Recognition of the ribosome maturation factor RimM by a minibinder

A protein surface that mixes an open strand edge, hydrocarbon side chains and charges of both signs makes several demands on a partner. Backbone groups need hydrogen bonds, nonpolar groups need cover, and charges need water or a counterion. Such a site on RimM from Microvenator marinus was the target of a 75-residue binder. All structures and outcomes described here were computed, not measured.

Target sequence: MTSNHRASCCDRNRTSGVFRHRRLSTVNGLIPFGKFGKTHGTQGEVRFWPYNAETEALKKGLVLVLDEIPRDPKGEPLLAQELKVESVRGSDRHFILRLKYVASREDAALLTNLTCSISREVLPKTDPDEWYQSDLIGLPVFTDEAHGREEIGRVAGFIDTPGPFEVMAVEGPRLNGRVLVLWRDEIVKDVNLQTGIVLAEFASWAPEGEELK

Starting binder sequence: SNNLLFLEVAGEKVLVPKGKKYAIFTKEGDSYTLYVFDENGNKIEERPVTKEEYERLPIEYLKQGYIVILIEKPQ

In the starting model, the binder's second strand paired with the target's backbone at Leu180 and Leu182, while its first and sixth strands lay against the surface nearby. Each candidate was made from the best design so far, called the working design, and compared with it. Residues numbered above 75 belong to the target, and lower numbers refer to the binder unless stated otherwise.

1. The edit I69L altered a sixth-strand isoleucine that rested on the target's Val167. The complex showed essentially unchanged predicted binding, and the edit was not kept. Leu69 lay against Thr161 instead, suggesting that an aliphatic side chain of equal size could trade one neighbor for another.

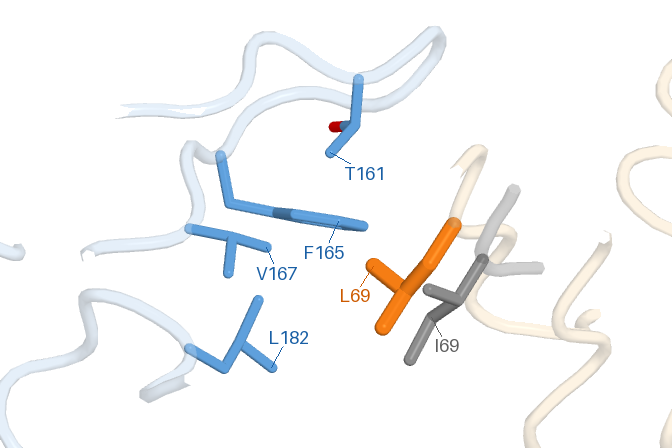
I69L, with the old side chain in gray, the new one in orange and the target's Thr161, Phe165, Val167 and Leu182 in blue. Here and below, any dashes link polar atoms that lie close in one sampled model; the discussion ignores those that don't recur across predictions.

2. N2D placed an acid in the N-terminal loop, where Asn2 had grazed the target's Glu201. This candidate was expected to bind more avidly and became the working design. Asp2 found no lasting partner, although Pro17 gained contact with Ile187. The contacts at the edited position did not explain the gain.

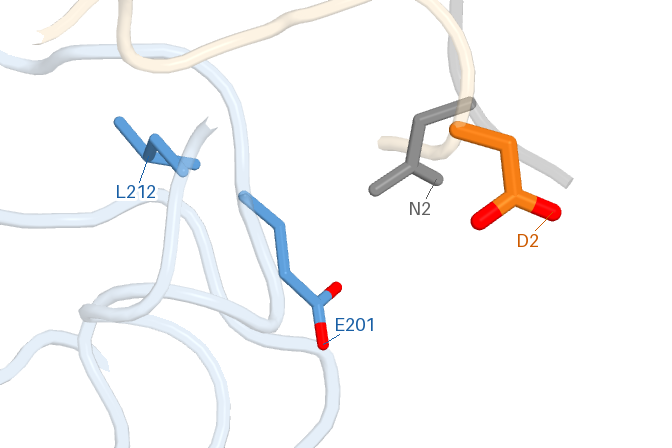
N2D, shown with the target's Glu201 and Leu212.

3. L5W and V68T came together. Leu5, in the first strand, had only brushed Phe202, while Val68, in the sixth, lay on Pro162. Predicted binding was on par with the working design, and neither edit was retained. Trp5 reached Lys213 and Ser1 met Phe202, but Thr68 merely skimmed Thr161 and Pro162, and Ile69 left Val167. Gains and losses may have cancelled.

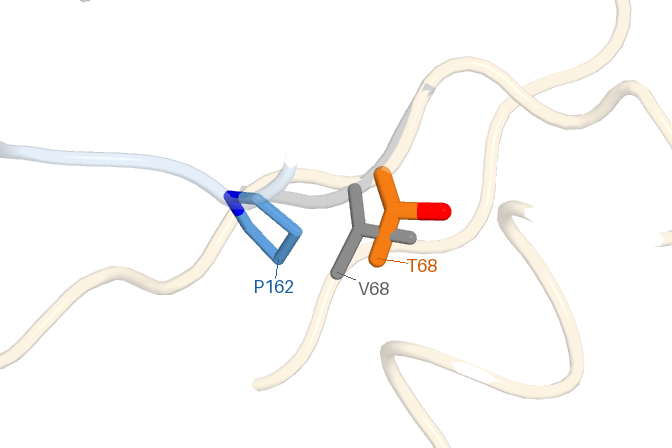
V68T beside the target's Pro162.

4. L4K put a charged side chain in the first strand, where Leu4 nestled against Ile187 and Phe202. The edit greatly weakened predicted binding and was discarded. No reliable pose emerged, so new contacts could not be read. Lysine's ammonium group was probably costly to remove from water beside these nonpolar residues.

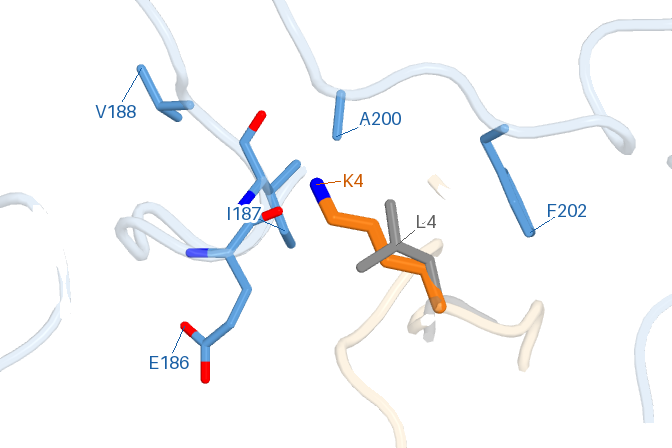
L4K, laid onto the earlier design's pose, with the target's Glu186, Ile187, Val188, Ala200 and Phe202.

5. I71Y replaced a sixth-strand isoleucine that lay on the target's Leu180. It seemed to hurt predicted binding and was dropped. Tyr71 kept Leu180 and reached Ile159, and Ile69 added Thr161, so the contacts did not account for the loss. Possibly the broad ring fitted less comfortably than the compact branched chain.

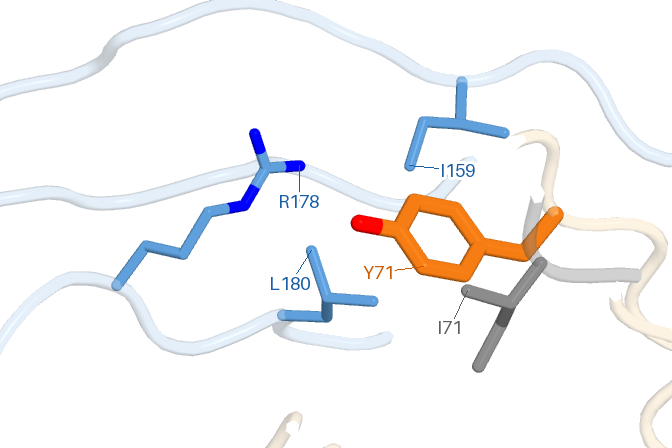
I71Y with the target's Ile159, Arg178 and Leu180.

6. The next candidate combined F6L and P58S. Phe6, in the first strand, touched Val179, Phe202 and Trp205, while Pro58, in the helix, scarcely reached Pro162. The complex showed improved predicted binding, and both edits entered the working design. Leu6 retained Trp205, Ser58 stayed marginal, and Ile69 lost Val167. The sparser packing offered no explanation. Leucine may have fitted more easily, or serine may have suited the helix, but neither edit was tested alone.

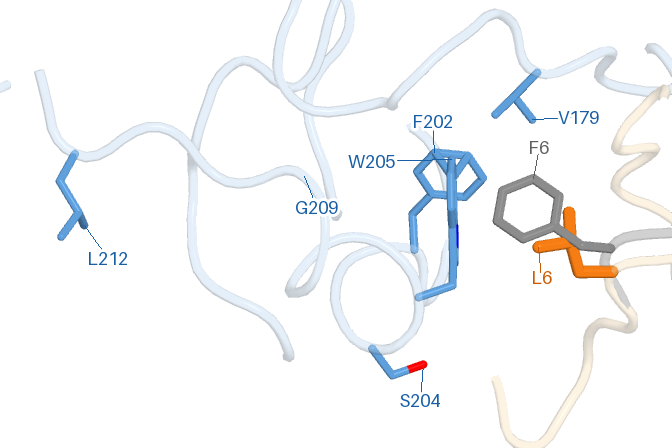
F6L among the target's Val179, Phe202, Trp205 and Leu212.

7. V14E was paired with I69L. Val14, in the second strand, covered Leu180, and Ile69 now rested on Leu182. This binder was expected to bind far less avidly and was set aside. The model could not place it with confidence. Since I69L had been neutral in an earlier background, suspicion fell on Glu14, which would have brought a carboxylate against a hydrocarbon surface.

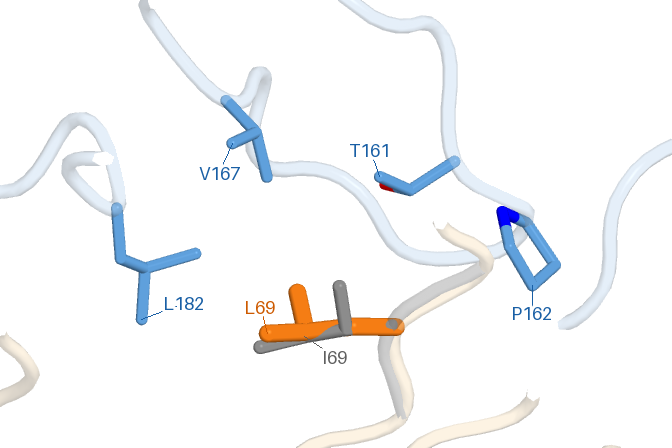
I69L, laid onto the earlier design's pose, with the target's Thr161, Pro162, Val167 and Leu182.

8. E55D shortened an acidic helix residue that had no stable contact with the target. Computed binding matched that of the working design, which stayed in place. Asp55 was equally unengaged, as might be expected when the charge is conserved away from the packed interface.

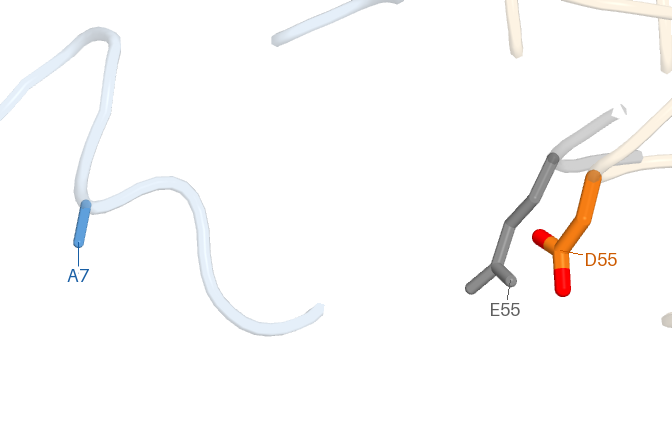
E55D, shown with the target's Ala7.

9. S1N and L70M changed the terminal serine, which brushed Glu201 and Ser204, and a sixth-strand leucine lying on Pro162. Together they left predicted binding much as it was and were not adopted. Asn1 only grazed Ala200, Glu201 and Phe202. Met70 kept Pro162 and showed a backbone hydrogen bond to Thr161, so methionine appeared able to do leucine's job.

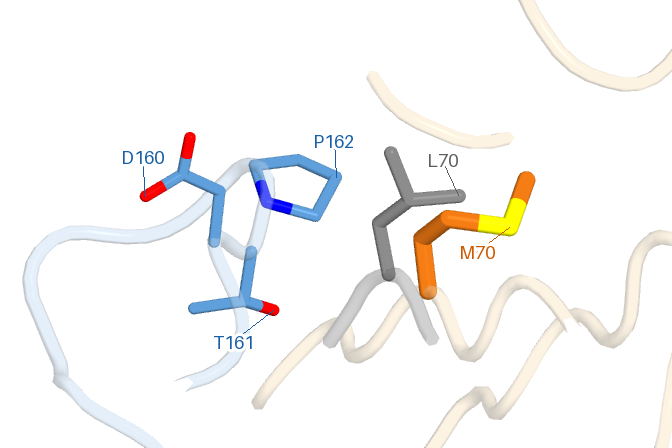
L70M beside the target's Asp160, Thr161 and Pro162.

10. I69A trimmed the isoleucine resting on Leu182 to a methyl group. This appeared to harm predicted binding severely, and the edit was rejected. Ala69 made no sustained contact, and a new salt bridge from Lys20 to Glu186 did not compensate. Given the earlier tolerance of leucine, the position probably needed nonpolar bulk more than one exact shape.

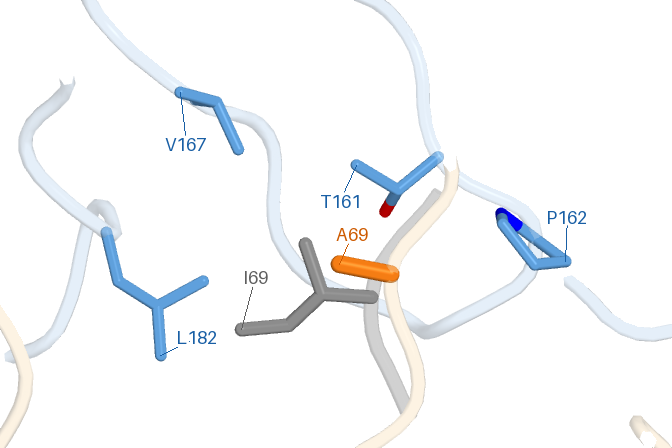
I69A with the target's Thr161, Pro162, Val167 and Leu182.

11. E12D and V14Y both lay in the second strand. Glu12 formed a salt bridge with Arg178, and both it and Val14 touched Leu180. The complex showed greatly impaired predicted binding, and the pair was abandoned. Asp12 kept the bridge, and both new residues still met Leu180. Elsewhere, Ile71 reached Ile159 and Lys73 approached the like-charged Arg178. Crowding by tyrosine or this repulsion may have contributed, but the contacts did not settle the cause.

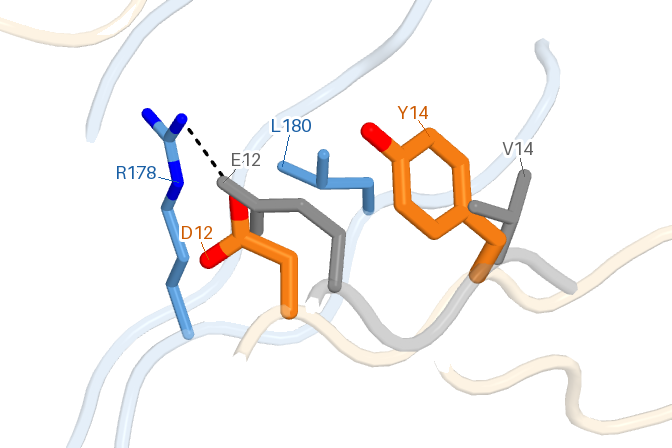
E12D and V14Y with the target's Arg178 and Leu180.

12. P17R came with K51E. Pro17, in the second strand, sat against Arg184, Glu186 and Ile187, whereas Lys51, in the helix, had no regular partner. The candidate was predicted to bind much less avidly and was not kept. Arg17 retained only Glu186, Val16 lost Leu182, and Glu51 remained unengaged. Loss of proline's compact, rigid ring was the likelier cause, although the edits were not separated.

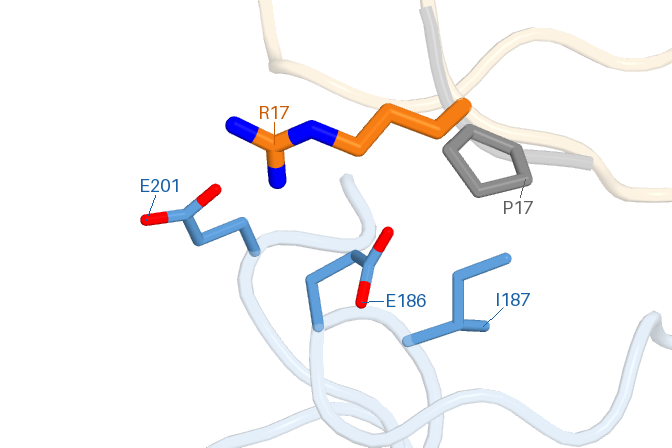
P17R, with the old binder laid onto the new pose, beside the target's Glu186, Ile187 and Glu201.

13. S1Y and K20N altered two loop residues: Ser1, lightly touching Glu201 and Ser204, and Lys20, close to the like-charged Arg184. Modelled binding was comparable to that of the working design, and neither edit went forward. Tyr1 leaned on Glu201 and Asn20 just reached Arg184, while Leu62 met Gly163 and Glu72 made a backbone hydrogen bond to Arg178. Removing the repulsion was apparently not enough, at least in this pairing.

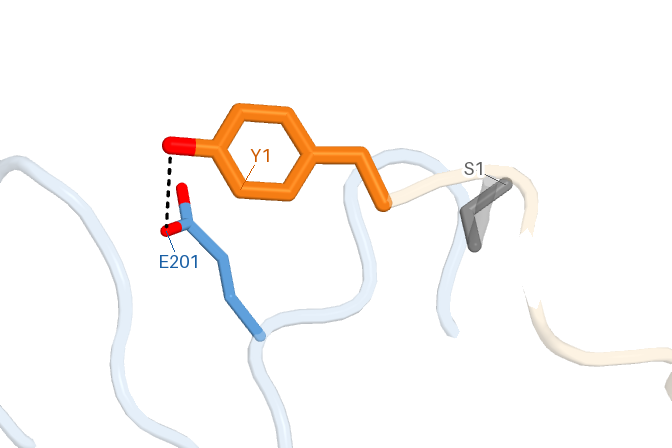
S1Y, with the old binder laid onto the new pose, beside the target's Glu201.

14. V16T exchanged a methyl for a hydroxyl in the second strand, where Val16 lay on Leu182. The edit weakened predicted binding and was discarded. Thr16 lost Leu182 and only brushed Ile187. Because the two side chains are nearly the same shape, polarity was the probable cause.

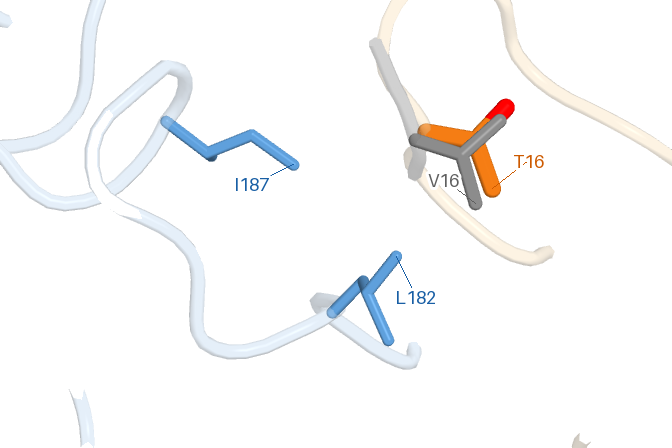
V16T with the target's Leu182 and Ile187.

15. K20E reversed the charge of the loop lysine near Arg184. It seemed to help predicted binding and joined the working design. Glu20 formed a salt bridge with Arg184, while Leu4 gained Glu186 and Ile69 regained Val167. Since neutral asparagine, alongside S1Y, had brought no gain, the benefit probably came from creating an attraction as well as relieving a repulsion.

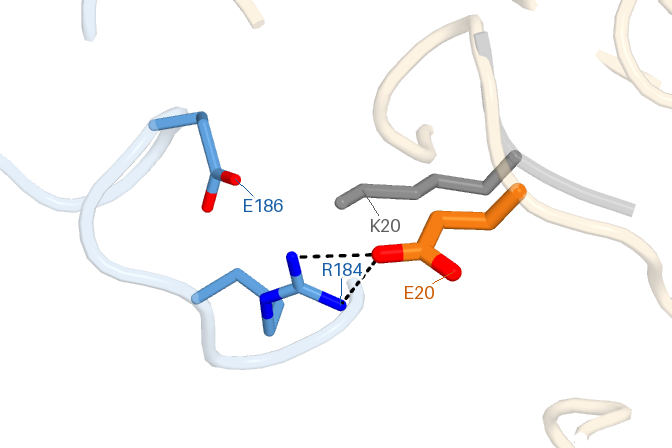
K20E with the target's Arg184 and Glu186.

16. E12D was combined with V14I, at the glutamate bridged to Arg178 and the valine covering Leu180. Predicted binding was about the same, and the working design stood. Asp12 held the bridge, and Ile14 touched both Leu180 and Val167. Ser1 gained a backbone hydrogen bond with Glu201, but Lys13 lost Leu175 and Val179, and Ile69 lost Val167. The tolerance of aspartate here pointed to tyrosine as the problem in candidate 11, although the background had since changed.

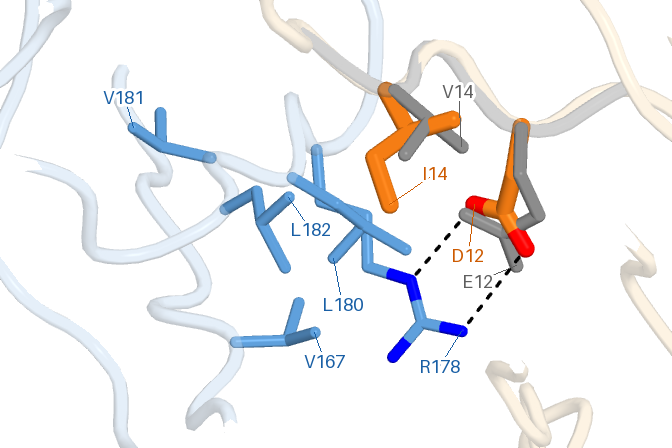
E12D and V14I, with the old binder laid onto the new pose, among the target's Val167, Arg178, Leu180, Val181 and Leu182.

17. D2N restored the original asparagine in place of Asp2, which had no persistent target contact. The binder was expected to bind about as avidly as before, so Asp2 stayed. Asn2 likewise found no partner. The earlier benefit of N2D was therefore uncertain, or dependent on the rest of the sequence.

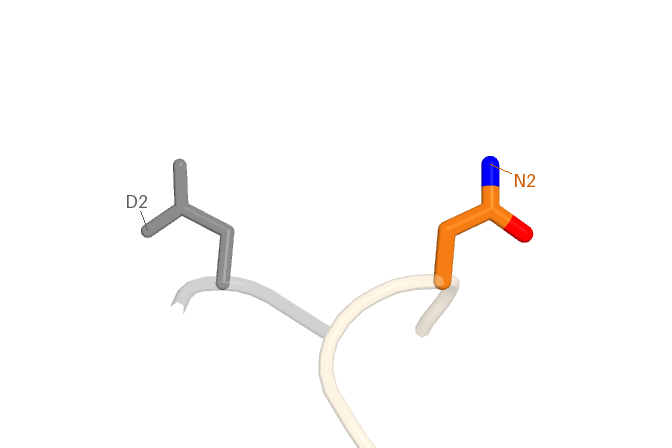
D2N, with the old binder laid onto the new pose and no target residue near enough to be drawn.

18. L6V accompanied P17D. Leu6 now lay on Phe202 and Leu212, and Pro17 on Arg184, Glu186 and Ile187. Predicted binding was weaker than that of the working design, and both edits were dropped. In a shifted pose, Val6 barely reached Phe202 and Ser204. Asp17 bridged to Arg184 but left Ile187 and sat near the like-charged Glu186. Glu12, Ser58 and Glu72 gained contacts, while Leu4 and Lys13 lost some. Valine's shorter reach, the loss of proline, or both may have been responsible.

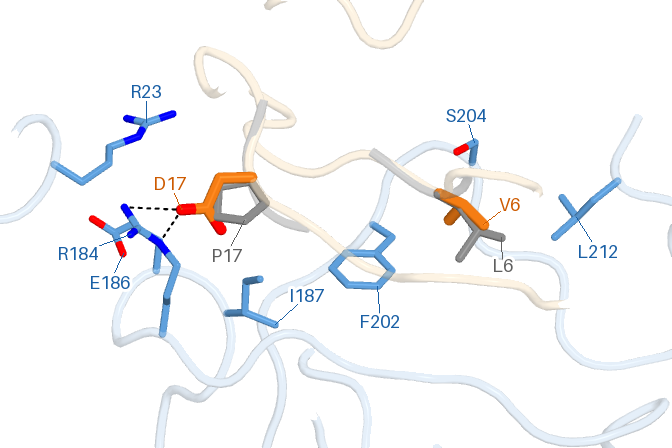
P17D and L6V, with the old binder laid onto the new pose, among the target's Arg184, Glu186, Ile187, Phe202 and Leu212.

The best design overall was candidate 15, carrying N2D, F6L, P58S and K20E. Its predicted binding was far better than that of the starting binder, and its interface was modelled with confidence.

Final binder sequence: SDNLLLLEVAGEKVLVPKGEKYAIFTKEGDSYTLYVFDENGNKIEERPVTKEEYERLSIEYLKQGYIVILIEKPQ

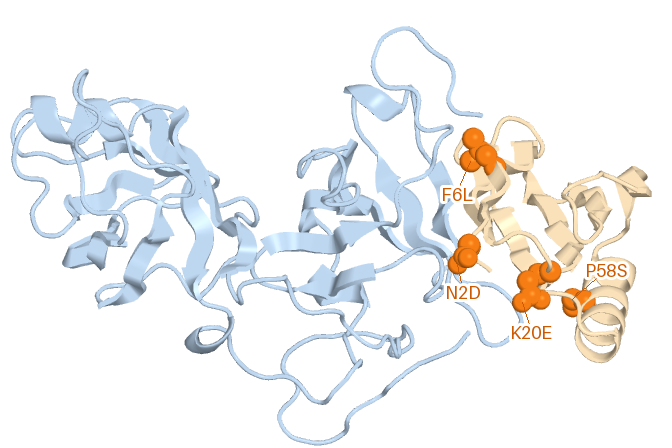
The final complex, with the target in pale blue, the binder in pale orange and the side chains that differ from the start as orange spheres.

The predictions favored a binder that paired Lys13 and Leu15 with the backbone of the target's Leu180 and Leu182 and surrounded that pairing with aliphatic side chains. These included leucine at position 4 against Ile187 and Phe202, valine or isoleucine at 14 and isoleucine at 71 over Leu180, valine at 16 on Leu182, and isoleucine or leucine at 69 near Val167 and Leu182. Leucine at 6 and proline at 17 were also favored, on evidence from paired edits only. At the margins, the models favored an acid at 20 facing Arg184 and accepted either acid at 12 facing Arg178. Positions 1 and 55 appeared permissive.

The changes to avoid, by these predictions, were charge or polarity on the nonpolar patches, too little bulk at 69, tyrosine over Leu180 and charged replacements for Pro17. Additional contacts alone did not promise stronger predicted binding, and a side chain's size and polarity were usually the better guide.